User: The target is a DUF4224 domain-containing protein from unclassified Betaproteobacteria.

Target sequence: MPSHRWRSISEEQLARMVAQGGYMGAGSALQRARILKKGGHHPAVFHNRLDGFMVLDEDDPAQKKRVVELRRGPKPPSRR

Starting minibinder: QFWFPIPMEALEDPENEEAMDELLDYFRREVFTERSVRSAIELLRRLPKQTPRIREAIRELEERLRRVRRAAQ

The predicted pose of the binder on its target:
């Protein structure tokens, strides 16, 4: 049975995510999430276990697609 | 790269035990690089309430950060 495996993203993909303004430190992520909530939006905050934070807006259709992809993506290995 | 969805309930109310369990379990089990450990510490320090549980988690992560730095020398 194939196990769920962690997939890395390429350095190019990571750079594109950072360039799109989704990658940030904790202070910026919390501020972005607060701003989105005050504007009536639904922020989704993610942490990369090797790096830092990304904030997406679930009410933006393009960003929502990304949220769905990230939620479907590889999970940490099960510890059984 | 793997992305963990941060429970927003923990960010909004650090006394929400179920949400904090999820967040802290993730940090303890999966976060081991210098940069990601730093970012986890920074997040916890910025939460609106500094509960004893959060202070303990920060101390644990700070110790982990020291170990990671020593291993990189």
């Amino acid at each position: 049975m194939p196990s769920h495996r962690w997939r890395s993203i390429s350095e190019e993909q990571l750079a594109r995510m950072v360039a799109q303004g989704g990658y940030m430190g904790a202070g910026s992520a919390l501020q972005r999430a607060r701003i989105l909530k005050k504007g009536g939006h639904h922020p989704a905050v993610f942490h990369n276990r090797l790096d830092g934070f990304m904030v997406l807006d679930e009410d933006d259709p393009a960003q929502k697609k990304r949220v769905v992809e990230l939620r479907r993506g590889p999970k940490p290995p099960s510890r059984r | 790269q793997f992305w963990f969805p941060i429970p927003m309930e923990a960010l909004e109310d650090p006394e929400n035990e179920e949400a904090m369990d999820e967040l802290l379990d993730y940090f303890r089990r999966e976060v081991f690089t210098e940069r990601s450990v730093r970012s986890a510490i920074e997040l916890l320090r910025r939460l609106p309430k500094q509960t004893p549980r959060i202070r303990e988690a920060i101390r644990e992560l700070e110790e982990r950060l020291r170990r990671v730095r020593r291993a990189a020398q």

Advisor: All structures and binding effects discussed here are predicted by computation, not measured in a laboratory.

User: What does Gln1→Leu + Pro5→Val do to the binder?

Advisor: Gln1 grazes target Asn48, and Pro5, in the binder's strand, rests on target Phe46. The variant is computed to be unfavorable. Leu1 reaches target Leu50 and Val5 still meets Phe46, so the contacts don't explain the decline.

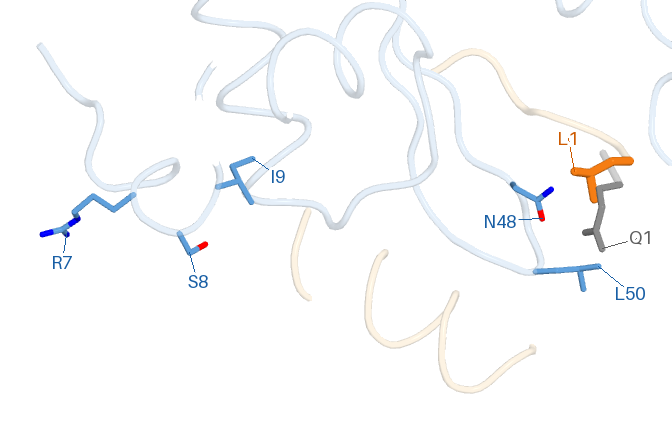
Gln1→Leu is shown with target Asn48 and Leu50, with the old side chain gray, the new one orange and target residues blue. These views use one predicted model apiece and draw its polar contacts as dashes; the text goes by what most predictions agree on, which may be fewer bonds.

User: What about Gln1→Tyr + Trp3→His + Ile6→Val?

Advisor: Gln1 brushes target Asn48, while Trp3 lies against target Tyr23, Phe46, His47, Asn48, Met54 and Leu70. Ile6 touches target Val45, Phe46, His47 and Phe53. This set is computed to be strongly unfavorable, with no reliable binding arrangement. Histidine may be too small and polar for tryptophan's broad patch, though its effect isn't isolated.

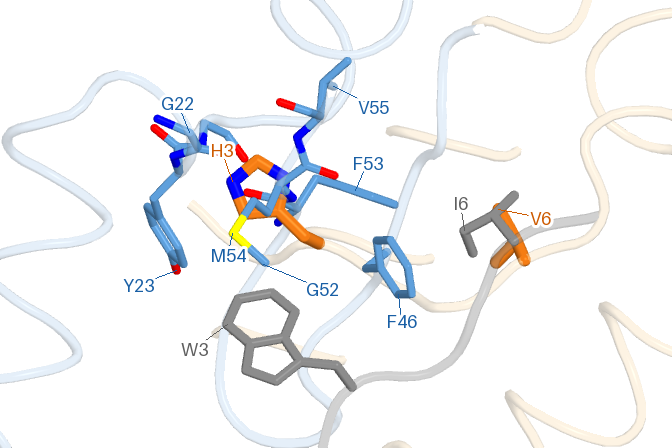
Trp3→His + Ile6→Val is overlaid on the earlier pose near target Tyr23, Phe46, Phe53 and Met54.

User: And Phe2→Tyr + Thr33→Ser + Arg46→His?

Advisor: Phe2 touches target Arg49 and Pro74. Thr33 meets target Leu50 and hydrogen-bonds to its backbone, and Arg46 covers target Ala26, Gly27 and Leu30. Together the substitutions are computed to be unfavorable. Tyr2 shifts to target Pro74, Lys75 and Pro76, Ser33 loses Leu50, and His46 loses Ala26. Thinner hydrophobic packing may be responsible.

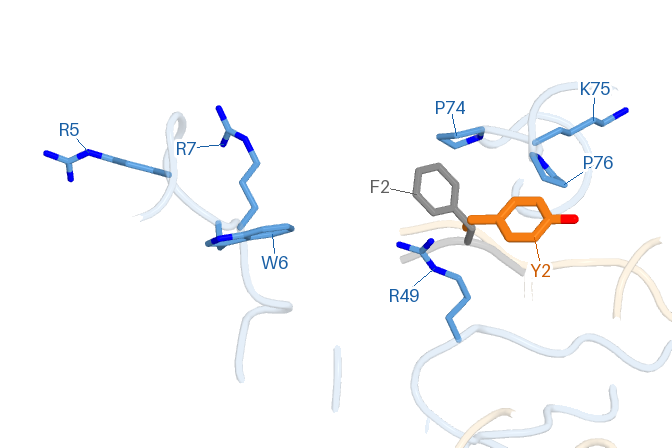
Phe2→Tyr appears with target Arg49, Pro74, Lys75 and Pro76.

User: How does Phe2→Tyr + Met8→Glu + Arg46→His fare?

Advisor: Phe2 and Arg46 start with those same partners, and Met8, in the first helix, sits on target Val45. The result is computed to be unfavorable. Tyr2 keeps target Arg49 and spreads along Pro74 to Pro77, but Glu8 has no lasting contact and His46 again misses target Ala26. Those nonpolar losses could outweigh the tyrosine's wider reach.

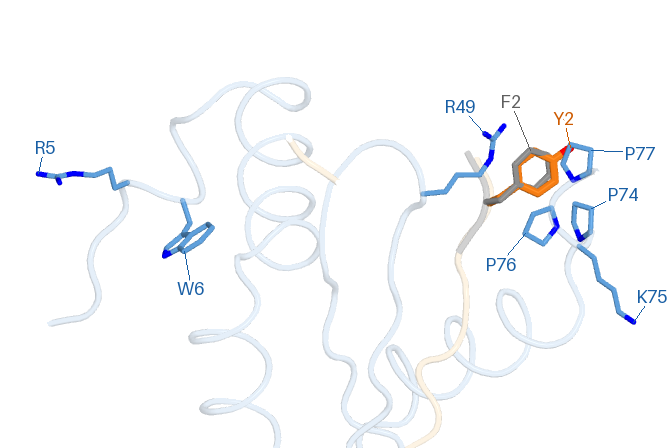
Phe2→Tyr is drawn beside target Arg49 and Pro74 through Pro77.

User: What happens with Phe2→Leu + Leu43→Tyr?

Advisor: Phe2 leans on target Arg49 and Pro74, and Leu43, in the third helix, nestles among target Ala26, Leu30 and Phe53. The pair is computed to be strongly unfavorable, and the binder cannot be placed with confidence. A bulky, hydroxyl-bearing ring may fit that hydrophobic patch poorly, although Leu2 could contribute.

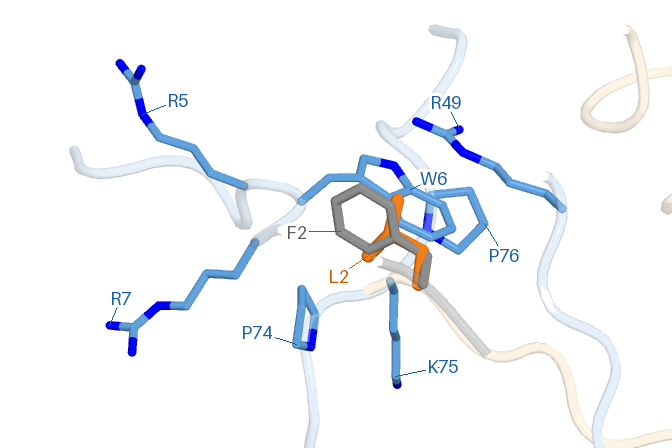
Phe2→Leu is superimposed on the earlier pose by target Arg49 and Pro74.

User: What of Pro5→Val + Ser39→Thr?

Advisor: Pro5 contacts target Phe46. Ser39, in the third helix, touches target Phe53 and hydrogen-bonds to target His47 and the Asp51 backbone. This variant is computed to be unfavorable. Val5 retains Phe46, and Thr39 retains His47 and Phe53 but loses the Asp51 bond. Its extra methyl may turn the hydroxyl away, though a cost from Val5 remains possible.

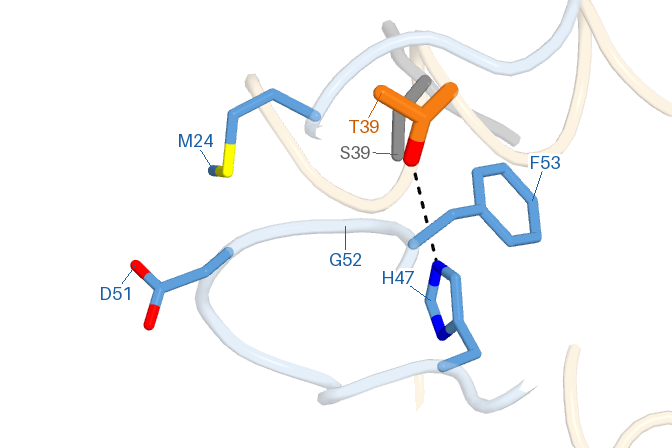
Ser39→Thr is shown among target His47, Asp51 and Phe53.

User: How about Met8→Ala + Arg35→Leu + Leu43→Ile?

Advisor: Met8 meets target Val45, Arg35 forms a salt bridge with target Asp51, and Leu43 contacts target Ala26, Leu30 and Phe53. The combination is computed to be highly unfavorable, yielding no dependable complex. Alanine shortens a hydrophobic side chain, leucine removes the charge, and isoleucine branches nearer the backbone. Any of these could matter.

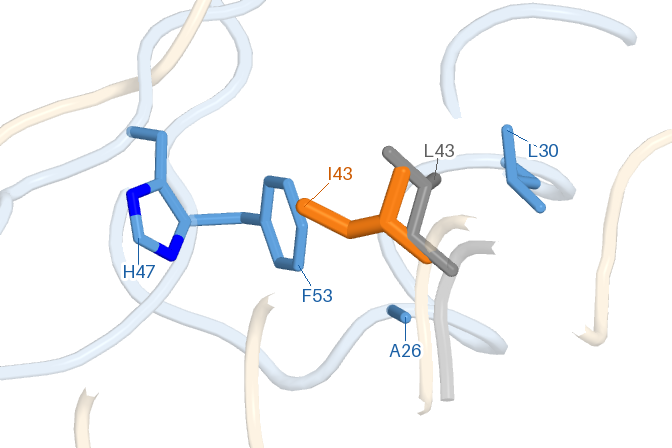
Leu43→Ile is laid over the earlier pose with target Ala26, Leu30 and Phe53.

User: What is predicted for Leu11→Trp + Tyr26→His + Ala40→Thr?

Advisor: Leu11 touches target Leu30, and Ala40 grazes target His47. Tyr26, in the second helix, lies against target His47 and Arg49 and hydrogen-bonds to both. These substitutions are computed to be strongly unfavorable, leaving the binder's placement uncertain. Histidine may fall short of tyrosine's partners, or the larger residues at 11 and 40 may cause crowding.

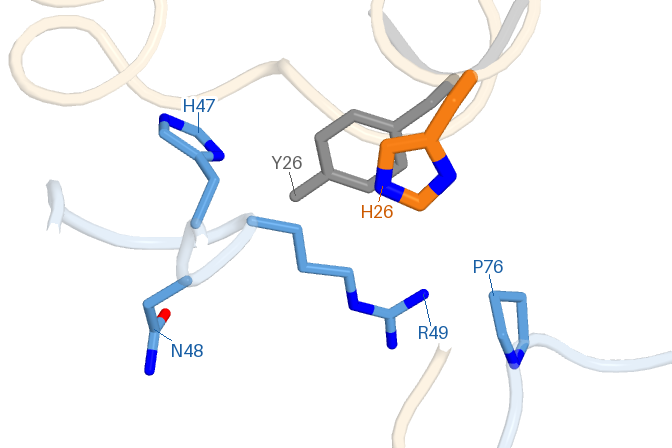
Tyr26→His is overlaid on the earlier pose beside target His47 and Arg49.

User: And Pro5→Lys + Arg29→Ile + Thr33→Gln?

Advisor: Pro5 rests on target Phe46, Arg29 skims target Pro77 and Arg79, and Thr33 engages target Leu50. The effect is computed to be very unfavorable, and no trustworthy arrangement emerges. Long polar side chains may be poor partners for Phe46 and Leu50, but the cause is unresolved.

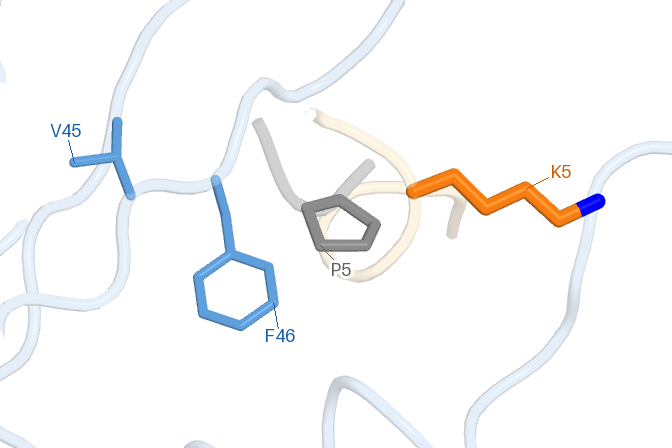
Pro5→Lys is placed on the earlier pose near target Val45 and Phe46.

User: What comes of Trp3→Ser + Pro5→Phe + Glu42→Leu?

Advisor: Trp3 covers the target patch around Phe46, Met54 and Leu70, Pro5 shares Phe46, and Glu42 only brushes target Ala26. This variant is computed to be strongly unfavorable, without a reliable binding geometry. Serine could replace little of tryptophan's surface. That fits the earlier His3 variant, though both include other substitutions.

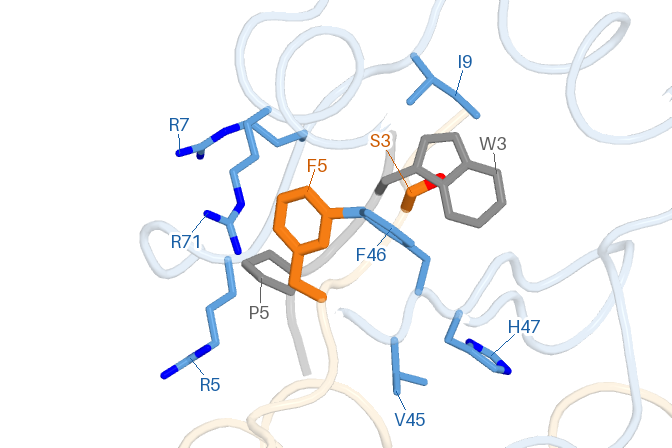
Trp3→Ser + Pro5→Phe appears with target Val45, Phe46 and His47.

User: How does Phe2→Tyr + Glu30→Asp + Arg67→Glu compare?

Advisor: Phe2 contacts target Arg49 and Pro74, Glu30 forms a salt bridge with that arginine, and Arg67 has no stable target partner. The set is computed to be highly unfavorable, and its docking is uncertain. The shorter aspartate may struggle to reach Arg49, while reversing the charge at 67 could disturb the binder itself.

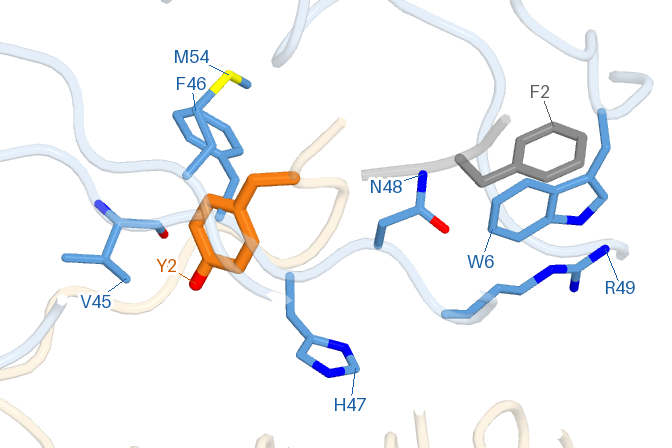
Phe2→Tyr is superimposed on the earlier pose with target Trp6, Asn48 and Arg49.

User: What about Glu42→Gln + Arg46→Leu?

Advisor: Both sit in the third helix, where Glu42 grazes target Ala26 and Arg46 lies across target Ala26, Gly27 and Leu30. The pair is computed to be favorable, replacing the starting sequence as the best design so far. Gln42 remains peripheral, Leu46 contacts Ala26 and Leu30, and binder Phe27 gains contact with target His47. Leucine plausibly suits this nonpolar helix face better than charged arginine, though the substitutions aren't separated. Both carry forward.

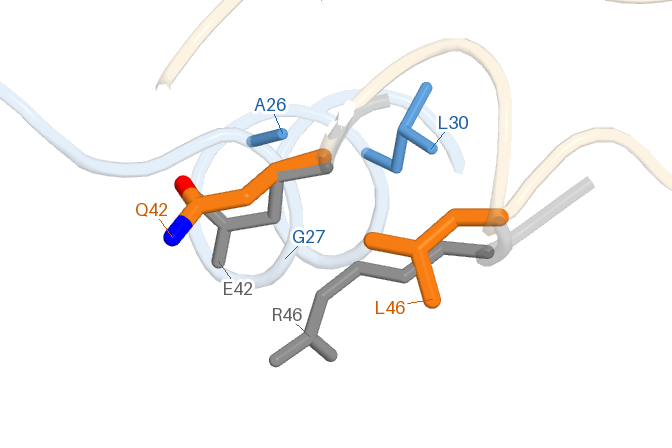
Glu42→Gln + Arg46→Leu is shown with target Ala26, Gly27 and Leu30.

User: On that design, what does Phe2→Tyr + Glu17→Lys do?

Advisor: Here Phe2 touches target Leu50 and shares a backbone hydrogen bond with target Arg49, while Glu17 has no persistent contact. The variant is computed to be unfavorable. Tyr2 moves to target Pro74, Lys75 and Pro76, Lys17 stays unengaged, and binder Phe27 and Val31 lose target His47. Tyrosine may draw the binder's tip away from the central site, although a charge effect from Lys17 isn't excluded.

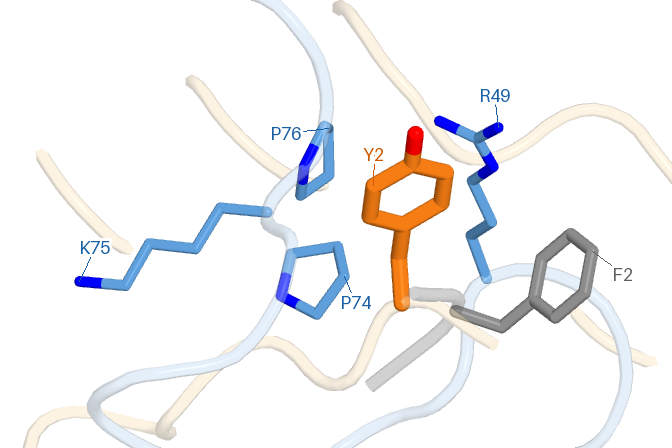
Phe2→Tyr is drawn near target Arg49 and Pro74 through Pro76, with the old binder overlaid on the new pose.

User: And Phe4→Leu + Leu11→Ile + Gln42→Glu?

Advisor: Phe4 pairs its backbone with that of target His47, Leu11 meets target Leu30, and Gln42 skims target Ala26. Against the best design so far, this is computed to be strongly unfavorable, with no dependable placement. Leucine can make the same backbone bond, so the cost may lie in losing the ring's support of the binder fold or in altered packing at 11.

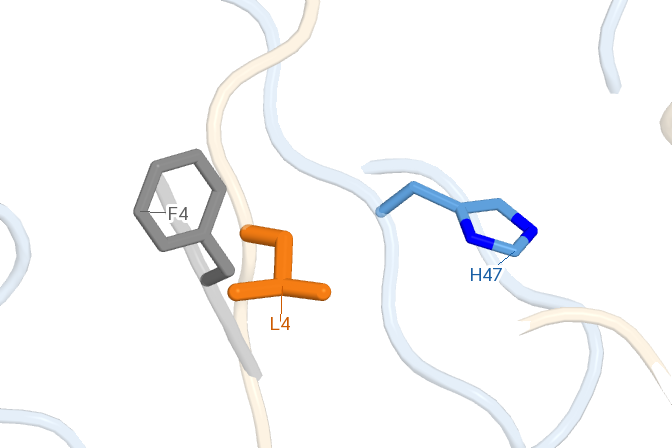
Phe4→Leu appears beside target His47.

User: What happens with Phe27→Tyr + Arg35→Glu + Leu43→Ile?

Advisor: Phe27 touches target His47, Arg35 pairs with target Asp51, and Leu43 sits among target Ala26, Leu30 and Phe53. The outcome is computed to be very unfavorable, and no convincing complex forms in the model. Glu35 would be expected to repel Asp51. However, both variants that remove Arg35 also carry Ile43, so their effects stay entangled.

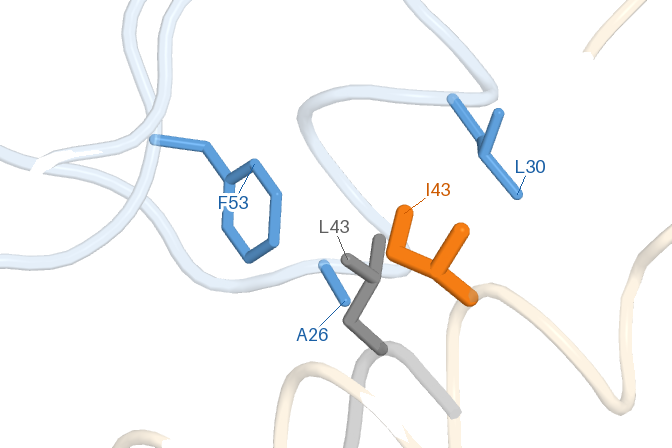
Leu43→Ile is shown with target Ala26, Leu30 and Phe53.

User: How about Ser36→Tyr + Ala40→Tyr?

Advisor: Ser36 tucks against the target's turn from Arg49 to Asp51, hydrogen-bonding to the Arg49 backbone, and Ala40 lightly touches target His47. The pair is computed to be strongly unfavorable. Both tyrosines contact His47, and Tyr36 bonds to the target backbone at Arg49 and Leu50. Yet binder Tyr26 loses Arg49 and binder Phe27 loses His47, suggesting that the large rings make their contacts by displacing neighbors.

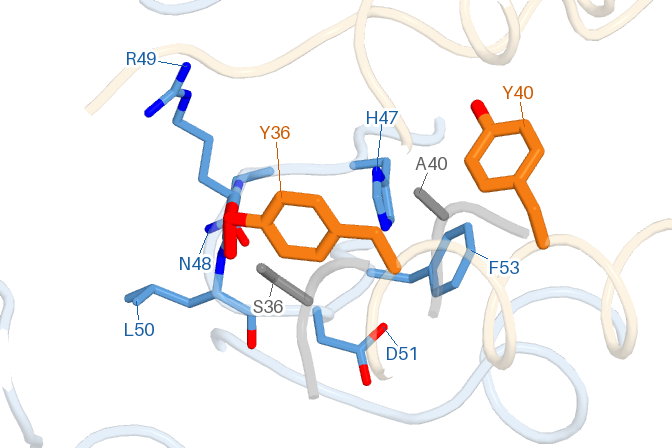
Ser36→Tyr + Ala40→Tyr is drawn with target His47, Arg49, Leu50 and Asp51.

User: What does Ile6→Val + Thr33→Ala + Gln42→Glu give?

Advisor: Ile6 shares a backbone hydrogen bond with target Val45 and contacts Val45, Phe46, His47 and Phe53. Thr33 touches and hydrogen-bonds to target Leu50, and Gln42 brushes target Ala26. This variant is computed to be favorable and becomes the best design so far. Val6 keeps the backbone bond and the Val45 and Phe46 contacts, Ala33 keeps Leu50 without the hydrogen bond, and Glu42 stays marginal. Binder Tyr26 also loses its bond to target Arg49. The contacts don't explain the gain, though smaller loop residues might let the binder settle more easily.

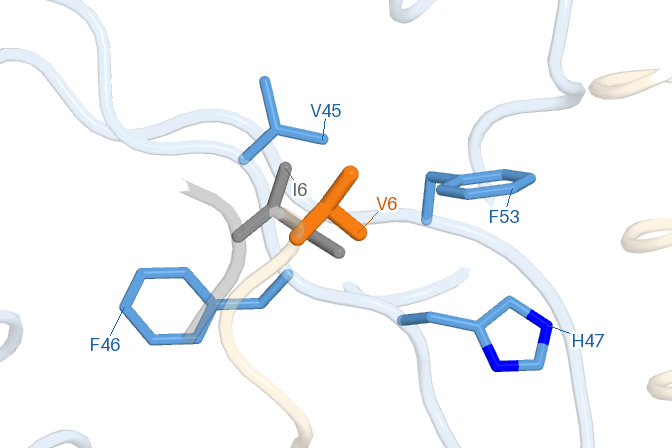
Ile6→Val appears with target Val45, Phe46, His47 and Phe53.

User: Which design is best overall?

Advisor: It is this one: QFWFPVPMEALEDPENEEAMDELLDYFRREVFAERSVRSAIELLRLLPKQTPRIREAIRELEERLRRVRRAAQ

It carries Ile6→Val + Thr33→Ala + Arg46→Leu, with position 42 back to its original glutamate. Relative to the start, it is computed to be strongly favorable, with a confidently predicted interface.

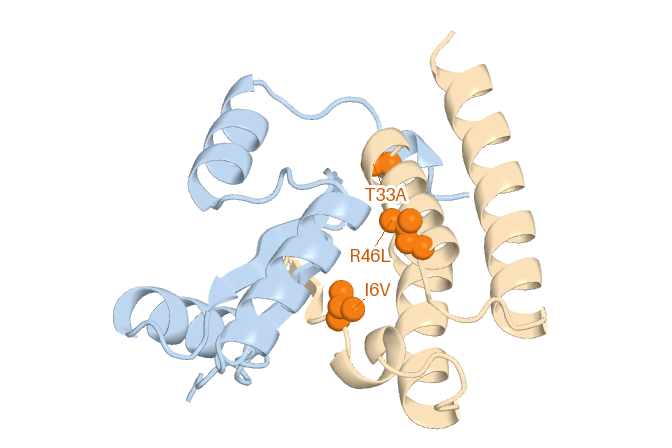
The whole final complex shows the target in pale blue and the binder in pale orange, with side chains that differ from the start as orange spheres.

User: What does this target want from a binder?

Advisor: The predictions favor backbone pairing from binder positions 2, 4 and 6 to target Arg49, His47 and Val45, with a large aromatic, Trp3, covering target Phe46, Met54 and Leu70. They favor leucines at binder 11, 43 and 46 around target Leu30, and nonpolar Met8 on target Val45. Compact residues suffice at binder 6 and 33.

On the polar side, binder Tyr26 and the small Ser36 and Ser39 hydrogen-bond to the target between His47 and Asp51. Binder Glu12, Glu30 and Arg35 complement the charges of target Lys37, Arg49 and Asp51, respectively.

The predictions disfavor variants that shrink binder Trp3, replace Phe2, Pro5, Leu11 or Leu43, alter Glu30 or Arg35, or put bulky rings at 36 and 40. Because the substitutions come in groups, each of these preferences is an inference.